# Mutations at the interface between a nanobody and a glutaredoxin family protein

An asparagine on a helix marked the middle of the site, with acidic loops to either side. The target was a glutaredoxin family protein from an unclassified Pseudoalteromonas, and the binder was a nanobody (VHH). All structures, and all judgments of whether binding rose, fell or held, were computed rather than measured.

Target sequence: MSNLESSLRVELFYKEYCPFCKMVVKYINHQELNVELRETSLVSEYNEELVKEGGKKQVPCLKIIQAGNKTKWLYESMDIITYLKKHAAKLKLVE

Starting nanobody, numbered sequentially along the chain: DVQLQASGGGSVQAGGSLRLSCVASQNLPYNYPMGWYRQVPGSQRERVALIVGSMIFYAGSVEGRFTISRDNAKNSIYLQMNNLKPEDSAVYYCRARAGRFYWGQGTQVTVSS

Predicted structure:
């Protein structure tokens, strides 16, 4: 299994003042998950990508990048947390 | 590589206060997680407080007594520890997450009953 084909990268698009975003960020950090954090109100490119590629302006949103740059956009904080729980072993940060 | 220097530990009586400082060797992006952990010999290192941009998270055992803060101009985070209890005695470490974990050296906090 190649690293590129089995790789799972996830990025959270979020806003600091969003309570649902805070819930997801709390989970990510409590579980030490390798999730890149993209704050959309401070970096216009992140907001532009979320709208154009994700299809909605809504946060939180998890961008899921799989082998071959196959991309899935997952909205709703509870669905995001469910996904992160399911894939936690693959997403653990290495010391 | 990011180097972190923690300081501010010492000995105090129960009910006292201490302020820990952690200076990073370089600017880290605003939303990179930084925090404080503590460890008593023979135990796992435990998370005390975490700051991610303006989001702040505390362990239940310290909430209301400890305050984490950040001064971006000084590449620093702080931990104000009030109403200290003997069970707060530990070596305190700061940590930054920037692709991997970076740890400071510990600073000892000792709270006498």
């Amino acid at each position: 299994m190649s690293n590129l084909e089995s790789s799972l990268r996830v990025e959270l698009f979020y806003k600091e003042y969003c309570p649902f975003c805070k819930m997801v960020v709390k989970y990510i950090n409590h579980q030490e998950l390798n999730v890149e954090l993209r704050e959309t109100s401070l970096v216009s490119e992140y907001n532009e990508e979320l709208v154009k590629e994700g299809g909605k302006k809504q946060v939180p949103c998890l961008k899921i990048i799989q082998a071959g740059n196959k991309t899935k956009w997952l909205y709703e904080s509870m669905d995001i947390i469910t996904y992160l729980k399911k894939h936690a072993a693959k997403l653990k940060l290495v010391e | 590589d990011v180097q972190l220097q923690a300081s501010g530990g010492g000995s105090v009586q129960a009910g006292g206060s201490l302020r820990l400082s952690c200076v990073a060797s370089q600017n880290l992006p605003y939303n990179y997680p930084m925090g404080w952990y503590r460890q008593v010999p023979g135990s796992q290192r435990e998370r005390v407080a975490l700051i991610v941009g303006s989001m702040i998270f505390y362990a239940g055992s310290v909430e209301g007594r400890f305050t984490i803060s950040r001064d971006n101009a000084k590449n620093s985070i702080y931990l104000q520890m009030n109403n200290l209890k003997p069970e707060d005695s530990a070596v305190y470490y700061c940590r930054a997450r920037a692709g991997r974990f970076y740890w400071g050296q510990g600073t000892q906090v000792t709270v006498s009953s």

Each mutant was made from, and compared with, the best design so far, called the working design.

## The target helix and its neighboring strands

Met55Thr was probably a much worse binder. In CDR2, Met55 had nestled among target Tyr14, Glu16, Cys21, Lys22 and Val25. The mutant could not be placed reliably, perhaps because short, branched threonine could not fill that space.

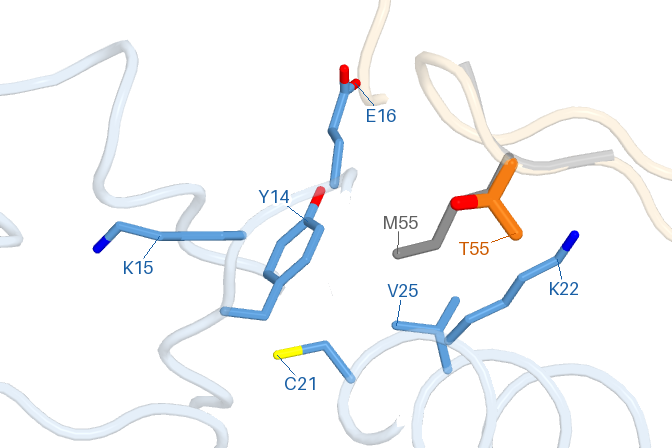
Met55Thr laid onto the earlier pose near target Tyr14, Cys21 and Val25, with the old side chain gray, the new one orange and target residues blue. Dashes in these pictures mark polar contacts in a single prediction; a bond that most other predictions lack is treated as absent in the text.

The Pro33Gln mutant was expected to bind far more weakly than the working design. This CDR1 proline had only grazed target Asn29 and Leu37. Glutamine hydrogen-bonded to Asn29, but binder Asn31 lost its bond to target Tyr14 and Met55 left target Cys21, suggesting that the longer side chain disturbed nearby contacts.

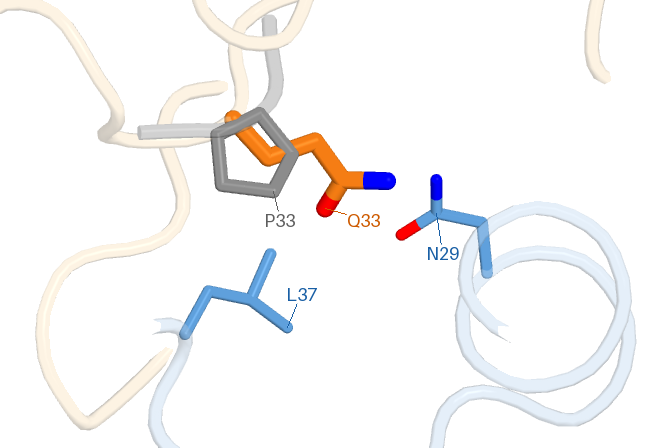
Pro33Gln with target Asn29 and Leu37.

All told, Pro33Asp/Leu50Tyr was predicted to bind more strongly, and it became the working design. Asp33 and framework Arg47 both gained hydrogen bonds to target Asn29. In CDR2, Leu50 had only packed against Asn29, whereas tyrosine also reached target His30, adding packing and a hydrogen bond. Polar partners plausibly suited this polar stretch of helix, although the two mutations' contributions were not separated.

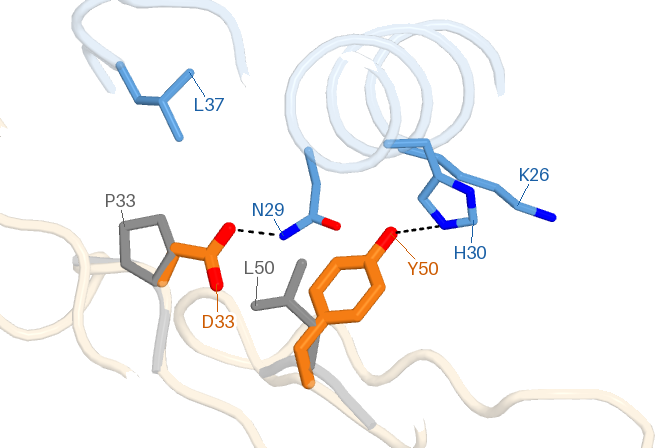
Pro33Asp/Leu50Tyr with target Asn29, His30 and Leu37.

## The CDR loops and the target's polar groups

Ile56Tyr/Arg97Phe was probably a far poorer binder. Ile56 in CDR2 had brushed target Lys22, while Arg97 in CDR3 had packed on target Leu93 and bonded to the backbone of Leu33 and Val35. Phenylalanine could not supply those bonds, but with no dependable model of the complex, neither mutation could be singled out.

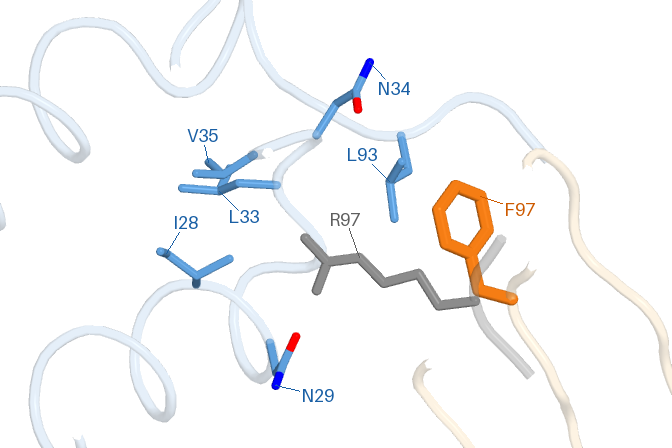
Arg97Phe with target Leu33, Val35 and Leu93.

The Asn31Tyr/Arg95Leu mutant was expected to show much weaker binding. Asn31 in CDR1 had hydrogen-bonded to target Tyr14 and the Leu37 backbone, and Arg95 in CDR3 had formed a salt bridge with target Glu32. A small amide and a positive charge were thus removed together, and no convincing binding arrangement emerged.

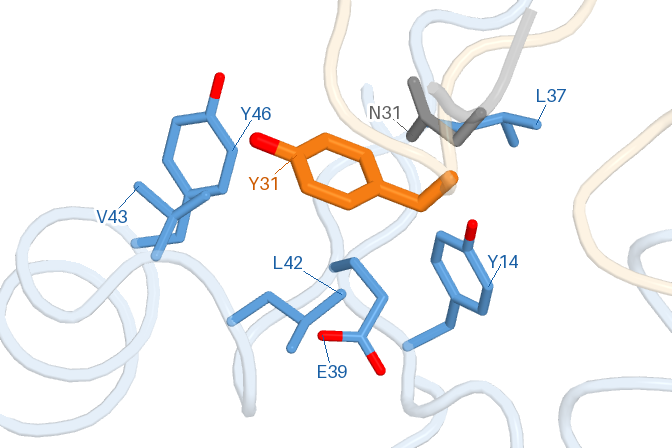
Asn31Tyr with target Tyr14, Leu37 and Glu39.

Overall, Tyr50Arg/Arg95Tyr bound far more weakly in the prediction. Arg50 bonded to target Asn29 but abandoned His30, and Tyr95 found no stable replacement for the Glu32 salt bridge. The nanobody shifted, gaining some contacts but losing the bonds from Asn31 to target Leu37 and from Asp33 to Asn29.

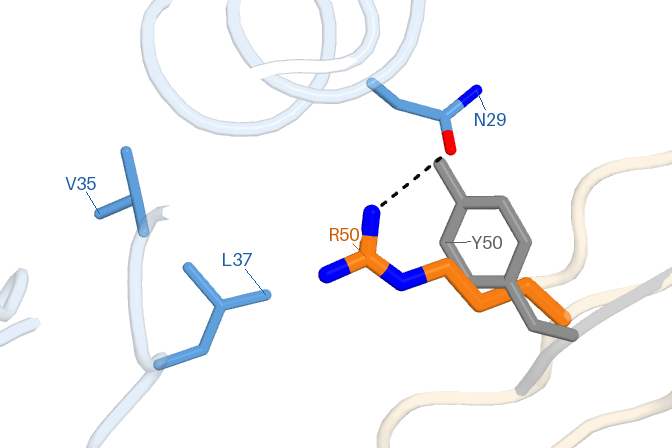
Tyr50Arg with target Asn29, Val35 and Leu37, the old binder laid onto the new pose.

## CDR2 along the helix

Tyr30Arg/Tyr50Leu was likely a much worse binder. In CDR1, Tyr30 had bonded to target Glu16 and packed on Glu16 and Leu42; arginine offered only a salt bridge to Glu16. Leu50 packed on target Asn29 but missed His30, and Asp33 and Arg47 lost their bonds to Asn29.

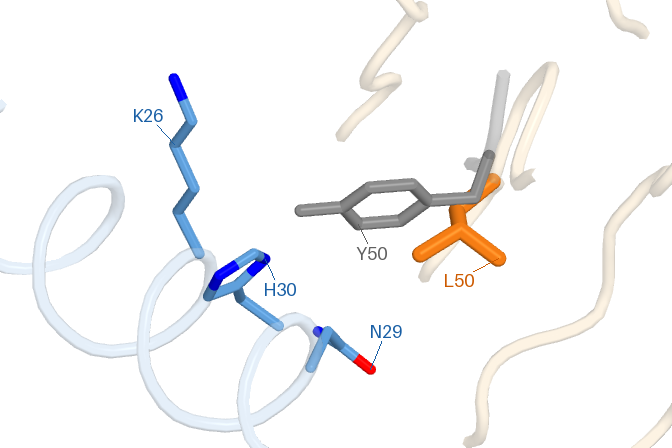
Tyr50Leu with target Lys26, Asn29 and His30.

Predicted binding of the Tyr50Leu/Ile56Thr mutant fell far below that of the working design. Threonine, like isoleucine, scarcely met target Lys22. Leu50 again missed target His30, Asp33 lost its bond to Asn29, and binder Val52 came away from target Val25.

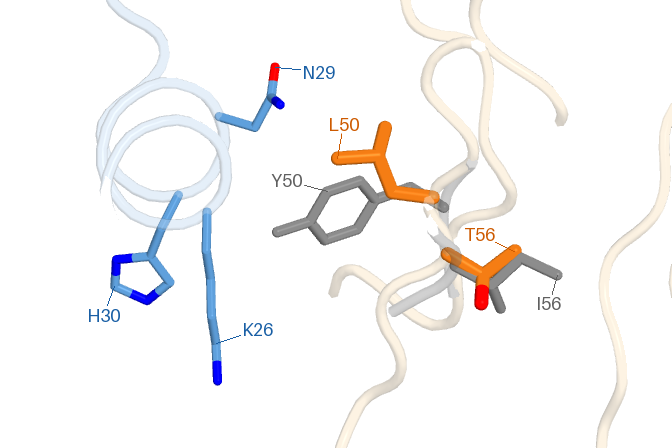
Tyr50Leu/Ile56Thr with target Lys26, Asn29 and His30.

On balance, Tyr50Ile/Arg97Trp was computed to bind much more weakly. Isoleucine lacked the hydroxyl and reach of Tyr50 at target His30, and a bulky indole replaced the arginine bonded to the target backbone. The mutant's placement was too uncertain to assign contacts.

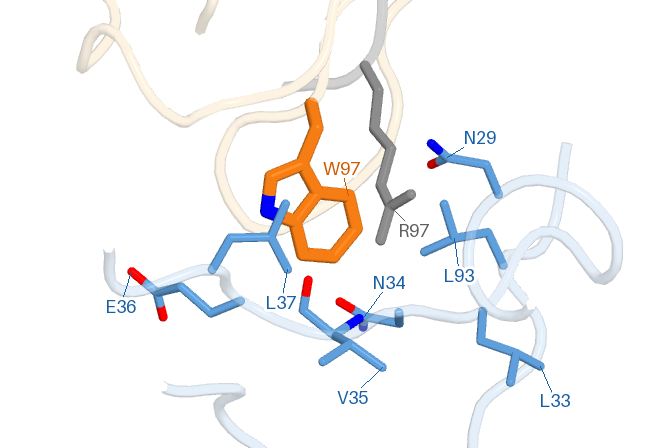
Arg97Trp with target Leu33, Val35 and Leu93.

Tyr50Leu alone was probably a far worse binder. No reliable complex was obtained, although leucine had been the starting residue. With Asp33 present, the interface apparently depended on tyrosine spanning target Asn29 and His30, and this reversion could have accounted for both earlier double mutants containing it.

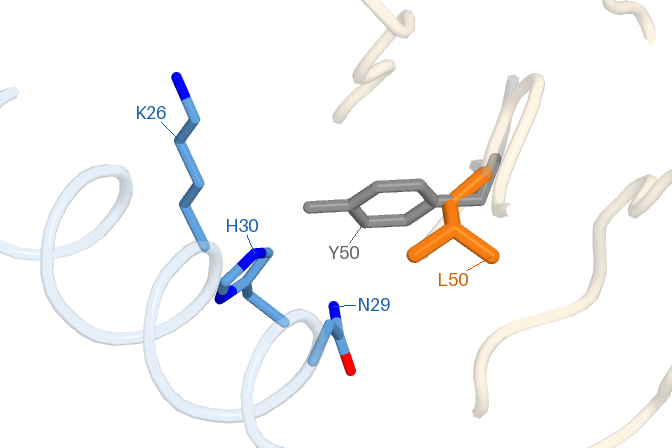
The single Tyr50Leu mutation with target Lys26, Asn29 and His30.

The Tyr50Gln/Phe57Ala mutant was expected to bind much less well. Phe57 in CDR2 had lain across target Lys22, Val25 and Lys26, presumably covering the valine and the lysines' nonpolar stems. Both rings facing the helix were removed, and the complex could not be modelled with confidence.

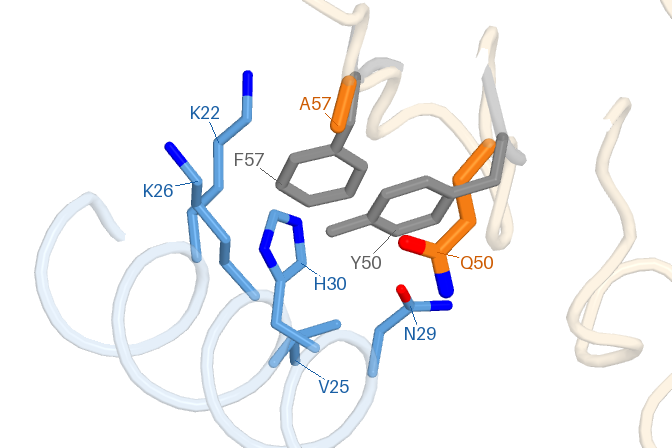
Tyr50Gln/Phe57Ala laid onto the earlier pose near target Lys22, Val25, Asn29 and His30.

## The helix face and the C-terminal tail

All told, Phe57Arg/Phe101Tyr was predicted to bind far more weakly. Phe101 in CDR3 had packed on target Glu32, Leu93 and Glu95, with a backbone-to-backbone bond to Val94. Tyrosine added a hydroxyl there, while Arg57 may have been repelled by the helix lysines. No trustworthy structure was available to distinguish these effects.

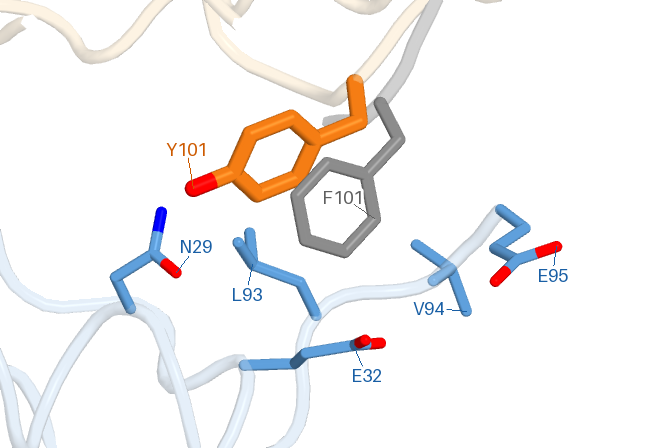
Phe101Tyr laid onto the earlier pose near target Glu32, Leu93, Val94 and Glu95.

Asp33Tyr/Phe57Asp was probably a much poorer binder. Tyr33 packed on target Asn29 instead of bonding to it, and Asp57 made only glancing contact with Lys26 and His30, so opposite charge seemed no substitute for the ring. Arg95 gained a salt bridge to target Glu95, but Arg47 and Tyr50 lost their bonds to the helix.

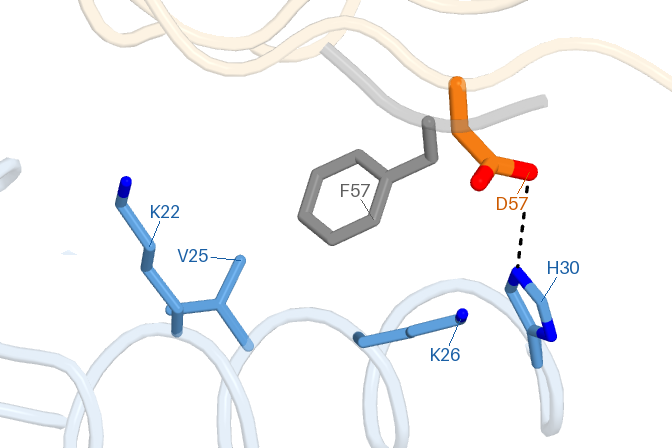
Phe57Asp with target Lys22, Val25, Lys26 and His30.

The Phe101Leu mutant was expected to bind more strongly than the working design and replaced it. Leucine preserved the packing on target Glu32, Leu93 and Glu95 and the backbone bond to Val94, while binder Arg100 began to pack on Val94. The smaller hydrophobic side chain may have let CDR3 settle closer to the tail.

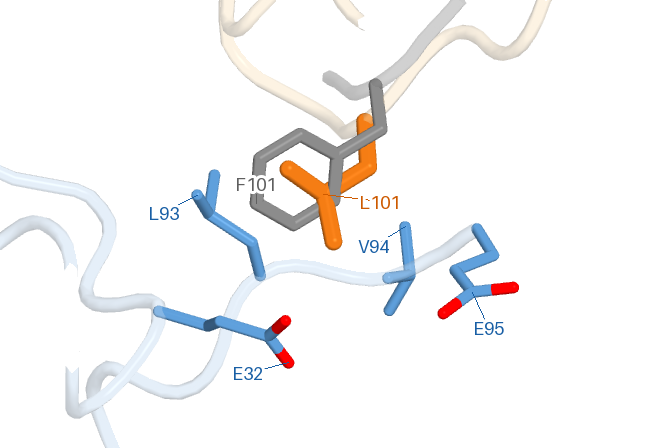
Phe101Leu with target Glu32, Leu93, Val94 and Glu95.

## Contacts around target Asn29 and Leu93

Overall, Asp33Val/Arg97Trp had far weaker predicted binding. Valine merely packed on target Asn29, and tryptophan rested on Asn34 and Leu93 without arginine's backbone bonds. Arg47 turned from Asn29 toward target His30 and Glu32, and Asn31 lost its bond to Tyr14.

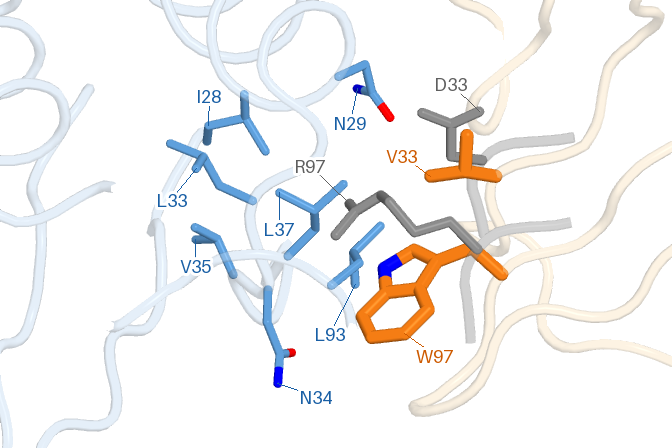
Asp33Val/Arg97Trp with target Asn29, Asn34, Val35 and Leu93.

Asn31Gly/Tyr50Met was likely a much worse binder. Glycine gave up the bonds to target Tyr14 and the Leu37 backbone, and neighboring Tyr30 stopped packing on target Glu16. Methionine, like leucine, contacted target Asn29 but not His30.

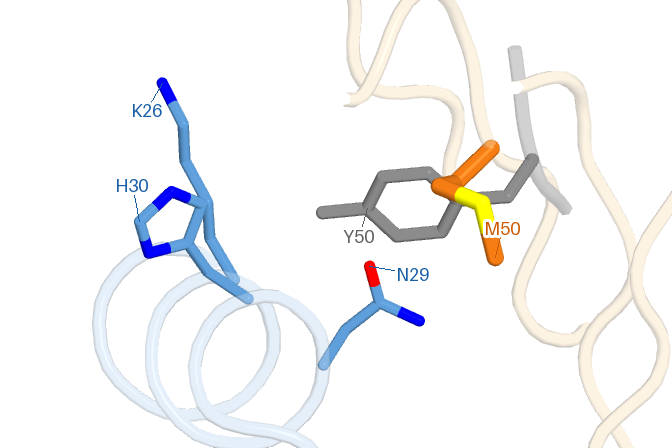
Tyr50Met with target Lys26, Asn29 and His30.

The Ile56Thr/Arg97Ile mutant was expected to show stronger binding and became the working design. The Thr56 backbone now bonded to target Lys22, and framework Trp103 gained packing on target Glu95. Ile97 kept the Leu93 contact but lost the bonds to Leu33 and Val35, which were therefore dispensable here. A compact aliphatic residue may have fitted beside Leu93 better than the aromatics tried, but neither mutation was tested alone.

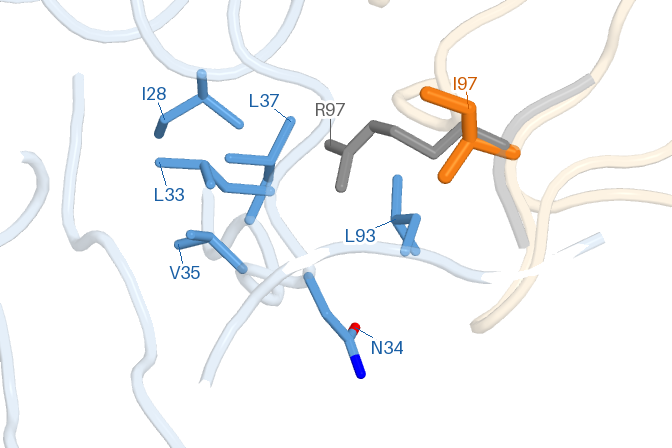
Arg97Ile with target Leu33, Val35 and Leu93.

All told, Tyr50Ser was predicted to bind far more weakly. Serine bonded to target Asn29 but did not reach His30, and Thr56 lost its bond to Lys22. New contacts from binder Tyr37 to target Glu32 and from Phe57 to Asn29 did not compensate, suggesting that the hydroxyl needed the ring's length and surface.

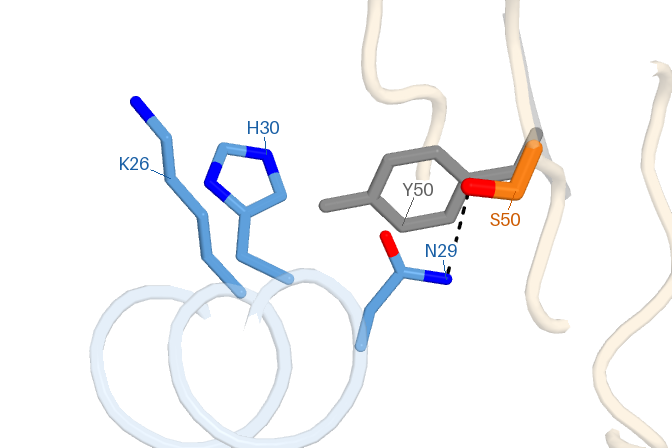
Tyr50Ser with target Lys26, Asn29 and His30.

## The overall interface

The best design carried Pro33Asp/Leu50Tyr/Ile56Thr/Arg97Ile/Phe101Leu. It had a confidently modelled interface and was predicted to bind far better than the starting nanobody.

Final sequence: DVQLQASGGGSVQAGGSLRLSCVASQNLPYNYDMGWYRQVPGSQRERVAYIVGSMTFYAGSVEGRFTISRDNAKNSIYLQMNNLKPEDSAVYYCRAIAGRLYWGQGTQVTVSS

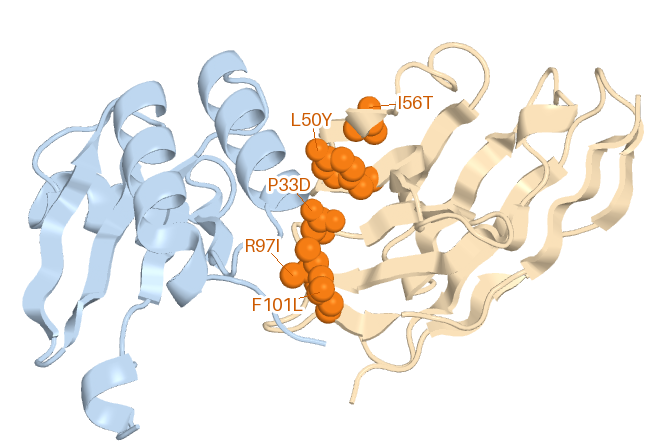
The final complex, with the target pale blue, the binder pale orange and side chains differing from the start as orange spheres.

The predictions favored a binder that covered the target helix and held both flanks. Single mutations gave the clearest support for Tyr50 across target Asn29 and His30, a long hydrophobic Met55 between Tyr14 and Val25, and leucine over phenylalanine at position 101 against the tail.

Evidence from paired mutations favored a short hydrogen-bonding Asp33 at target Asn29, aromatic Phe57 over Val25 and the lysines, Thr56 near Lys22, and aliphatic Ile97 beside Leu93. It also supported retaining Tyr30 at target Glu16, Asn31 at Tyr14 and Leu37, and a positive Arg95 opposite Glu32.

The predictions disfavored replacing Tyr50, shortening Met55 to threonine and placing glutamine at position 33. With less certainty, they also argued against charged or tiny residues at position 57 and aromatics at 97. A new hydrogen bond or salt bridge was not enough when surrounding contacts were lost.